# Fitting a helical minibinder to the strand and loop of an Smr domain

A leucine on a loop of the target, an Smr domain-containing protein from Bacillota, lay where two helices of a 93-residue minibinder met its surface.

Target sequence: MTEYRHGSVVELDIHGETRESAMHLLTHWLSHTPADVQEVRVIHGCHGGTVLRDMVRRQLKHPRIASKLITLNPGETRLILKKG

Starting binder sequence: NNKKTSLLAGLSREEQIQRILGWLRTVVEETGDIVKDLRKMPEPDEMELDTGFTKVDYALSQVSDEYKKDPRIRRELDKLRRIRRKLIAIRNQ

Co-folded model of the target and the binder:
């Protein structure tokens, strides 16, 4: 999993991870992220199958997540985080 | 330029509309599923409810007026407005 941060936004690229590994990495990351991170952009792709996308959009649950957002870019899902 | 304009650059008008329709139809499907799931719960899940509003409100805010002339686009936006009313009703019960 590749991480890039710009301000209060963090980008997490989970391409190439298995569903189980990505779920674990995202859950662990969310449990340890600083309170000043406001948004996570999860890059999961859209052409090589939907397993990661469906996991992030439909299966991933965590107390830090306030809501989830989909954009015109089908290869990403945005997690809006609760205020720290 | 905003993200929507970047992703549509170089596409014909009809290709732009098809890309936006695909996105809106996905939002309609996912938020419709959220409404169904929330209606099955004795206590509506707060995260699911907030996700429903976030998805609908973002889509409604991001479609530029130039695309709203297309009746296919207007139809999907109308579906989102109906879903939003259902979310309000769930929140208020």
């Amino acid at each position: 999993m590749t991480e890039y941060r710009h301000g209060s936004v963090v980008e997490l690229d989970i391409h190439g991870e298995t569903r189980e590994s990505a779920m674990h990495l995202l859950t662990h990351w969310l449990s340890h992220t600083p309170a000043d991170v406001q948004e996570v952009r999860v890059i999961h792709g859209c052409h090589g199958g939907t397993v990661l996308r469906d996991m992030v959009r439909r299966q991933l649950k965590h107390p830090r997540i306030a809501s989830k957002l989909i954009t015109l870019n089908p290869g990403e899902t945005r997690l809006i985080l609760k205020k720290g | 330029n905003n993200k929507k304009t970047s992703l549509l650059a170089g596409l014909s008008r009809e290709e732009q509309i098809q890309r936006i329709l695909g996105w809106l139809r996905t939002v309609v499907e996912e938020t419709g599923d959220i409404v169904k799931d929330l209606r099955k719960m004795p206590e509506p899940d707060e995260m699911e409810l907030d996700t429903g509003f976030t998805k609908v409100d973002y889509a409604l805010s991001q479609v530029s007026d130039e695309y709203k002339k297309d009746p296919r686009i207007r139809r999907e936006l109308d579906k989102l407005r109906r879903i939003r009313r259902k979310l309000i009703a769930i929140r208020n019960q």

All structures were computed rather than measured, as was every verdict on whether a mutation raised, lowered or preserved binding.

That leucine, L72, shared its loop with I70, T71 and N73. A strand from A66 to L69 led into the loop, and a nearby target helix presented R57 and R58. The binder's helix 1 met L72 and N73, its helix 2 ran from the loop to the arginines, and its helix 3 followed the strand. Each round was built on and compared with the working design, the best variant up to that point, and mutations were carried forward only when they improved on it.

## The loop and the strand leading into it

In round 1, given V27K, predicted binding dropped sharply. V27, on binder helix 2, had rested against target I70, and the lysine variant could not be placed reliably on the target. A long, charged side chain was probably a poor substitute for a compact hydrophobic one beside an isoleucine.

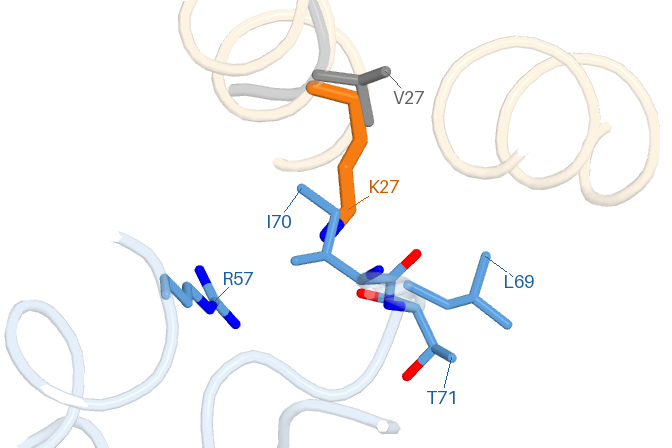
V27K laid onto the earlier design's pose, with the old side chain gray, the new one orange and target R57, L69, I70 and T71 blue. Dashes in these pictures mark polar contacts in a single prediction; the text goes by what most predictions agree on, which may be fewer bonds.

In round 2, L7I+L8A made modelled binding much weaker. Both helix 1 leucines had packed against target L72, with L7 also reaching N73, and no trustworthy pose emerged without them. Isoleucine branches closer to the backbone and alanine offers less surface, so either could have spoiled the fit.

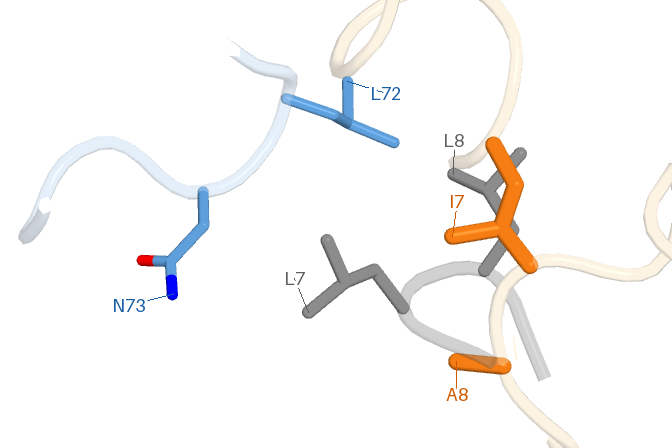
L7I+L8A laid onto the earlier design's pose, beside target L72 and N73.

Round 3 put D50N in the binder, giving what was predicted to be a far better binder than the working design. This helix 3 position only grazed target A66 and S67, both before and after, so the contacts did not explain the gain. The mutation removed a negative charge while keeping nearly the same shape, and it was carried forward.

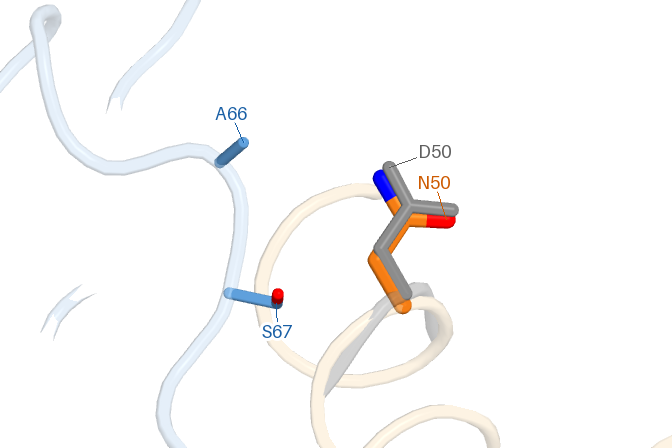
D50N near target A66 and S67.

## Around L72

In round 4, L8F appeared to compromise computed binding severely. The binder's leucine had leaned on target L72, whereas the phenylalanine found no lasting contact, and neighbouring L7 lost its packing against target N73. The rigid ring may have displaced helix 1, a reminder that a larger hydrophobic residue need not pack better.

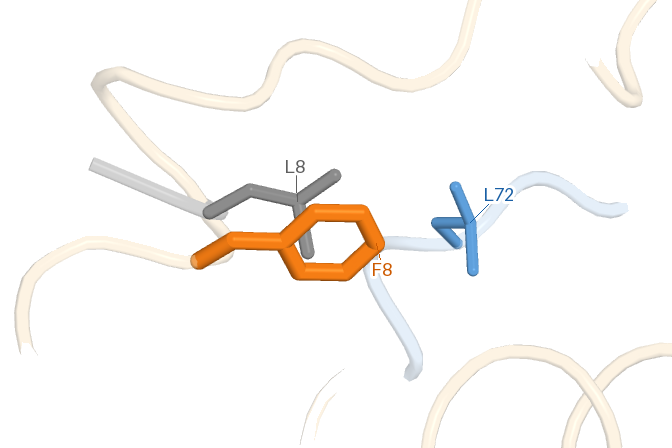
L8F beside target L72.

Given N2Y+R19F in round 5, expected binding fell steeply. Binder position 2, in a loop, had no stable contact with the target as either residue. On helix 2, F19 packed against target L72, which the arginine had only brushed. That added contact did not account for the loss, and neither mutation could be blamed separately.

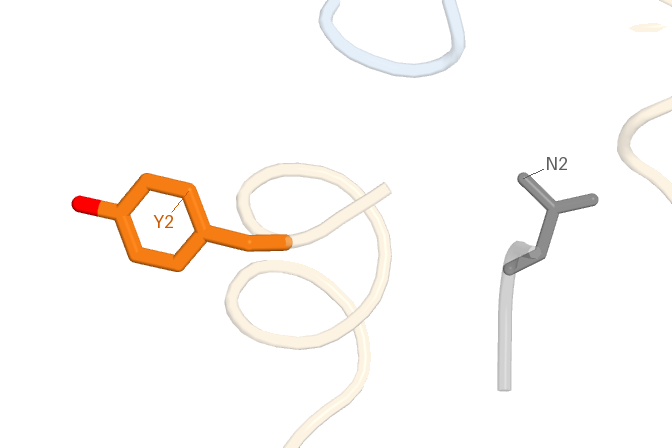
N2Y with the old binder laid onto the new pose and no target residue near enough to draw.

In round 6, W23K made predicted binding far weaker. The helix 2 tryptophan had covered target T71 and L72 while hydrogen bonding to the T71 backbone. With lysine, the complex had no dependable arrangement. Lysine can donate a hydrogen bond too, so the broad aromatic face was plausibly what it failed to replace.

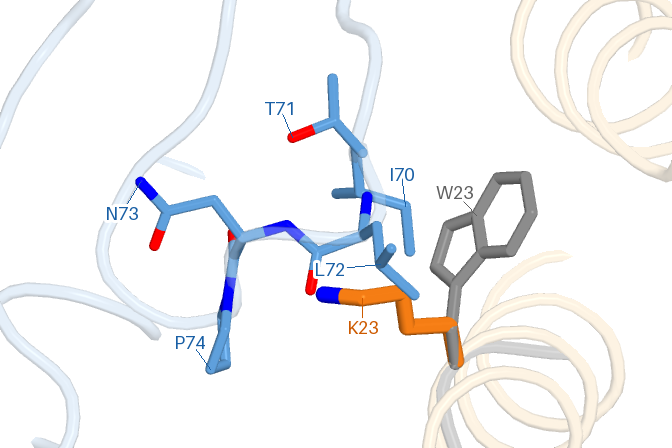
W23K laid onto the earlier design's pose, along the target stretch from I70 to P74.

Round 7 introduced R19E, and the variant was expected to be a much poorer binder than the working design. Glutamate, like arginine, merely skimmed target L72, leaving no explanation in the contacts. Reversing the charge might have disturbed the binder's own helices or its longer-range attraction to the target.

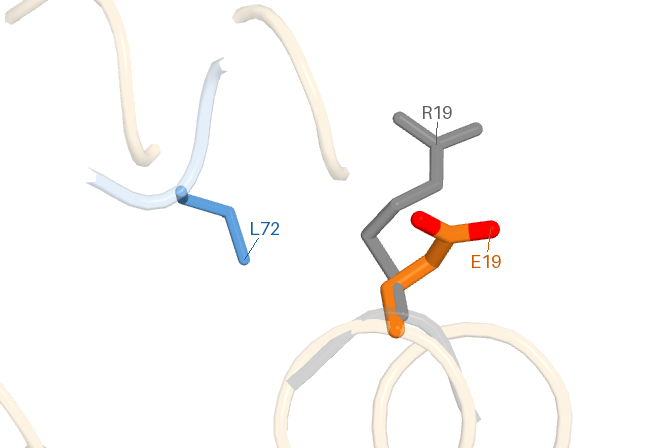
R19E near target L72.

## From S67 along to the loop

In round 8, the calculations suggested that L7F+T51E greatly compromised binding. On helix 1, F7 kept the contacts with target L72 and N73 and added P74. On helix 3, E51 retained the hydrogen bond to the target K68 backbone but packed against S67 instead of K68.

The effects spread. Binder T54 lost its hydrogen bond to target S67 and its packing against L69, while binder K3 came close to the like-charged target R78. Binder K55 traded packing on target K68 for a backbone hydrogen bond, and binder E30 gained contact with target I70. The disruption at T54 and the repulsion may have outweighed the additions.

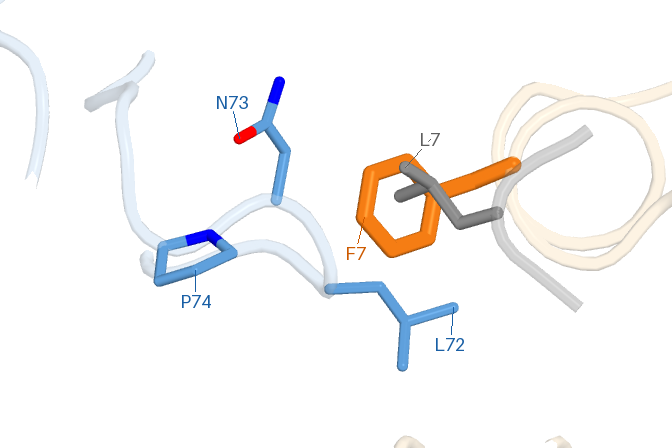
L7F beside target L72, N73 and P74.

With T54I in round 9, modelled binding dropped a long way. The helix 3 threonine had hydrogen bonded to target S67 and packed against S67 and L69, but the variant's placement was uncertain. Isoleucine shares threonine's branching while being bulkier and lacking the hydroxyl, which suggested that this spot needed a small polar group.

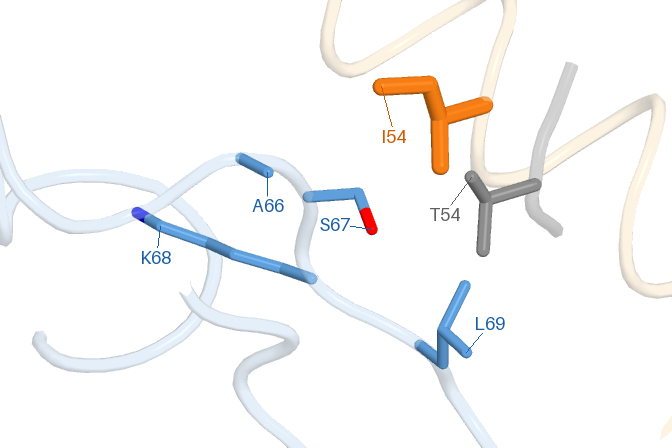
T54I against target A66, S67, K68 and L69.

In round 10, R19D made computed binding much weaker. Binder R19 had made only glancing contact with target L72, yet the aspartate variant yielded no convincing pose. Every variant replacing this arginine had fared badly, hinting at a structural or electrostatic role outside the direct contacts.

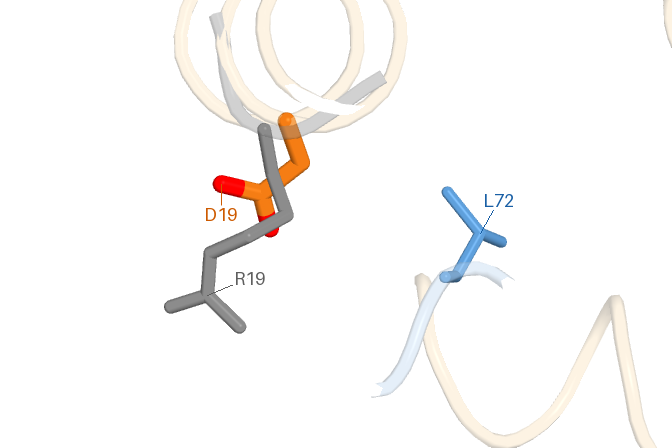
R19D near target L72.

## Helix 2, between the loop and the arginines

Round 11 placed W23S+E30M in the binder, which was then predicted to bind far more poorly than the working design. W23 had held target T71 and L72, and E30 had formed a salt bridge with target R57. The variant had no well-defined position on the target. Losing the ring, the charge or both could have been responsible.

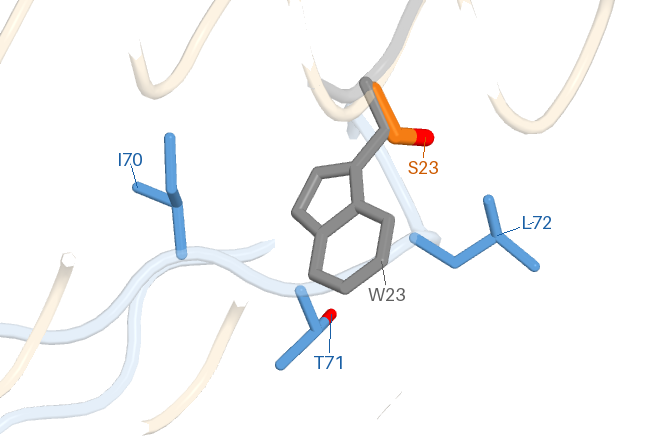
W23S laid onto the earlier design's pose, beside target I70, T71 and L72.

In round 12, T26I+E30D appeared to impair modelled binding badly. Binder T26 had packed against target I70, which the larger I26 hardly reached. D30 formed its salt bridge with target R58 in place of R57 and packed against I70, as binder K55 now did too. Keeping an acid paired with an arginine was evidently not enough, although the two mutations' effects could not be separated.

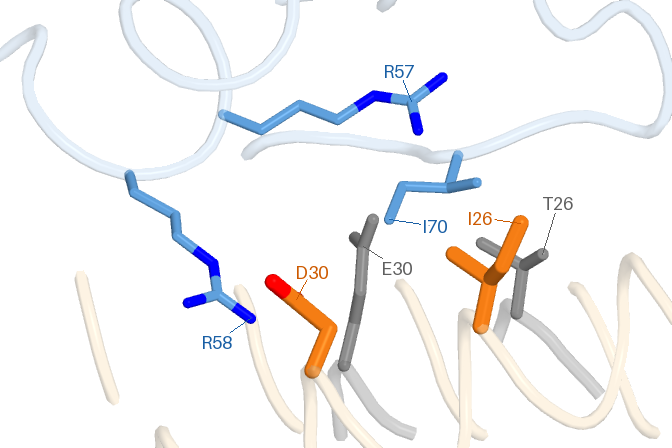
T26I+E30D with target R57, R58 and I70.

Given W23Y+T26E in round 13, predicted binding fell heavily. Binder W23 had engaged target T71 and L72, and binder T26 had touched I70, but the new pose was too uncertain to assign contacts. The smaller ring changed the packing surface, and glutamate put a charge beside a hydrophobic residue. This round alone could not distinguish their effects.

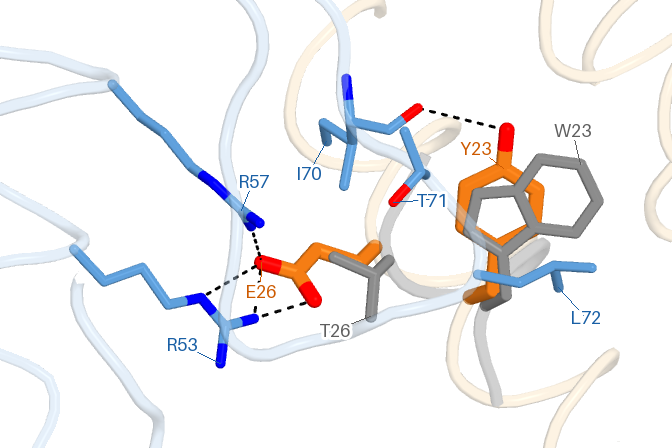
W23Y+T26E with target R53, R57, I70, T71 and L72.

In round 14, K4D+W23Y made predicted binding stronger. On helix 1, D4 packed against target L72, where lysine had made no persistent contact, while binder L8 lost its hold on L72. Y23 preserved the packing against target T71 and L72, added I70, and hydrogen bonded to the backbone of I70 instead of T71.

Both mutations were carried forward, and neither could be credited alone. Tyrosine was workable in this company, however, which made T26E the likelier source of trouble in round 13.

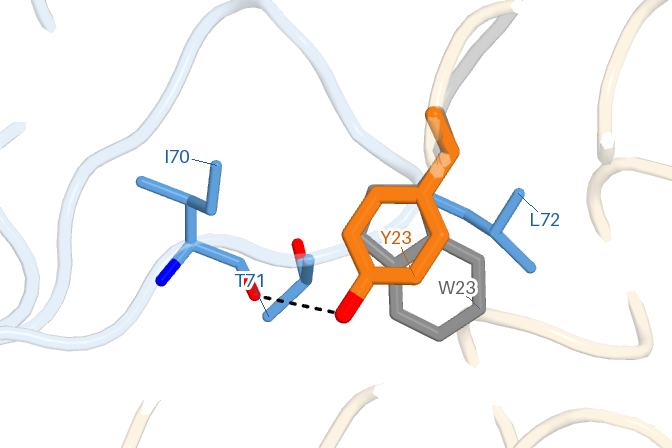
W23Y against target I70, T71 and L72.

Round 15 introduced E30A, and the result was modelled as a far poorer binder than the working design. The salt bridge to target R57 disappeared, leaving alanine in faint contact with I70. Binder D33 also lost its salt bridge to target R58, binder M47 its packing against target I65, and binder T51 its hydrogen bond to the target K68 backbone. The glutamate seemed to help position both helix 2 and helix 3.

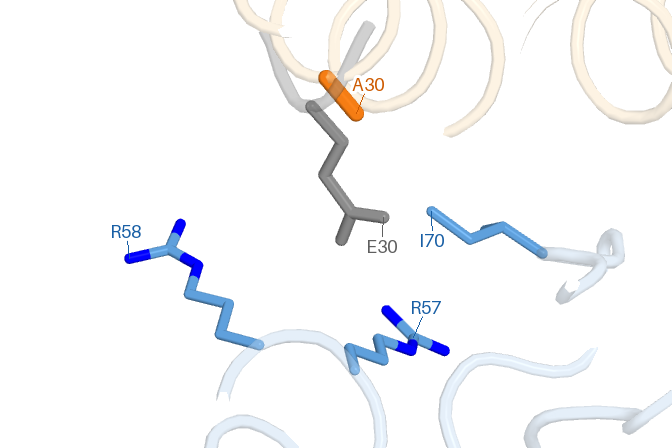
E30A near target R57, R58 and I70.

## Helices 1 and 3 on the loop and strand

In round 16, D4N+I20L appeared to be roughly neutral for computed binding. N4 only brushed target L72, where D4 had packed. Meanwhile position 20, on binder helix 2, went from a marginal touch to packing against L72, and binder L8 regained its contact there. These shifts may have offset one another, and neither mutation was kept.

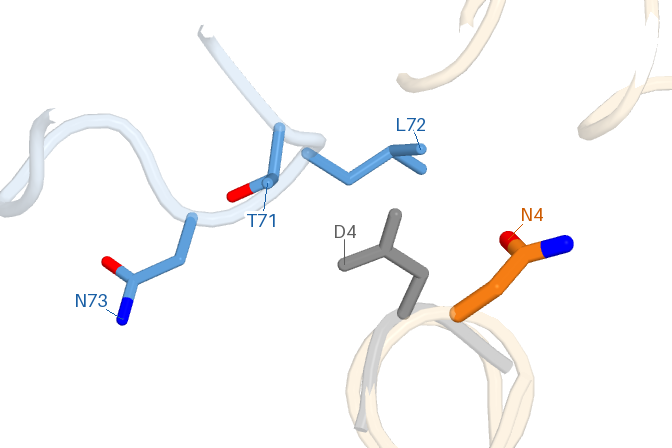
D4N near target T71, L72 and N73.

Given K55N in round 17, expected binding rose. The helix 3 lysine had lain against target K68, whereas asparagine hydrogen bonded to the backbone of K68 and I70 and packed against L69. A short amide can both donate and accept hydrogen bonds, which suits exposed backbone, and removing a positive charge beside K68 may also have helped.

On helix 2, E30 moved its salt bridge from target R57 to R58 and packed against I70, while binder T26 and V27 lost their packing there. K55N was kept.

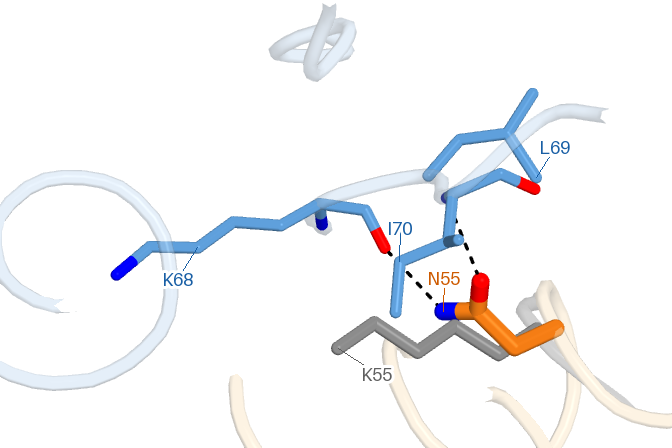
K55N beside target K68, L69 and I70.

## The interface as a whole

The best design overall carried K4D+W23Y+D50N+K55N. It was predicted to bind far better than the starting design, and its interface was modelled with confidence.

Final binder sequence: NNKDTSLLAGLSREEQIQRILGYLRTVVEETGDIVKDLRKMPEPDEMELNTGFTNVDYALSQVSDEYKKDPRIRRELDKLRRIRRKLIAIRNQ

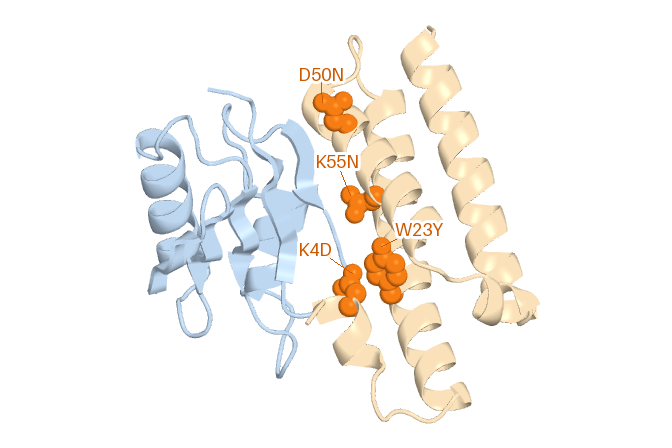
The whole final complex, with the target pale blue, the binder pale orange and the side chains that differ from the start as orange spheres.

At the target loop, the predictions favored an aromatic residue at binder position 23 that covered I70 to L72 and hydrogen bonded to the backbone, best realized as tyrosine together with D4. They also favored leucines at binder positions 7 and 8, both of which packed against L72 in the final complex. Facing the target arginines, glutamate was preferred at position 30.

Along the target strand, the predictions favored small, neutral hydrogen-bonding side chains: binder T51 and N55 for the backbone, and T54 for S67. Binder M47 and Y58 supplied packing on either side. At the margins, binder N50 and R19 were preferred for reasons the contacts did not reveal.

The changes to avoid, by these predictions, were lysine at binder position 23 or 27, phenylalanine at 8, isoleucine at 54, an acid at 19 and loss of the negative charge at 30.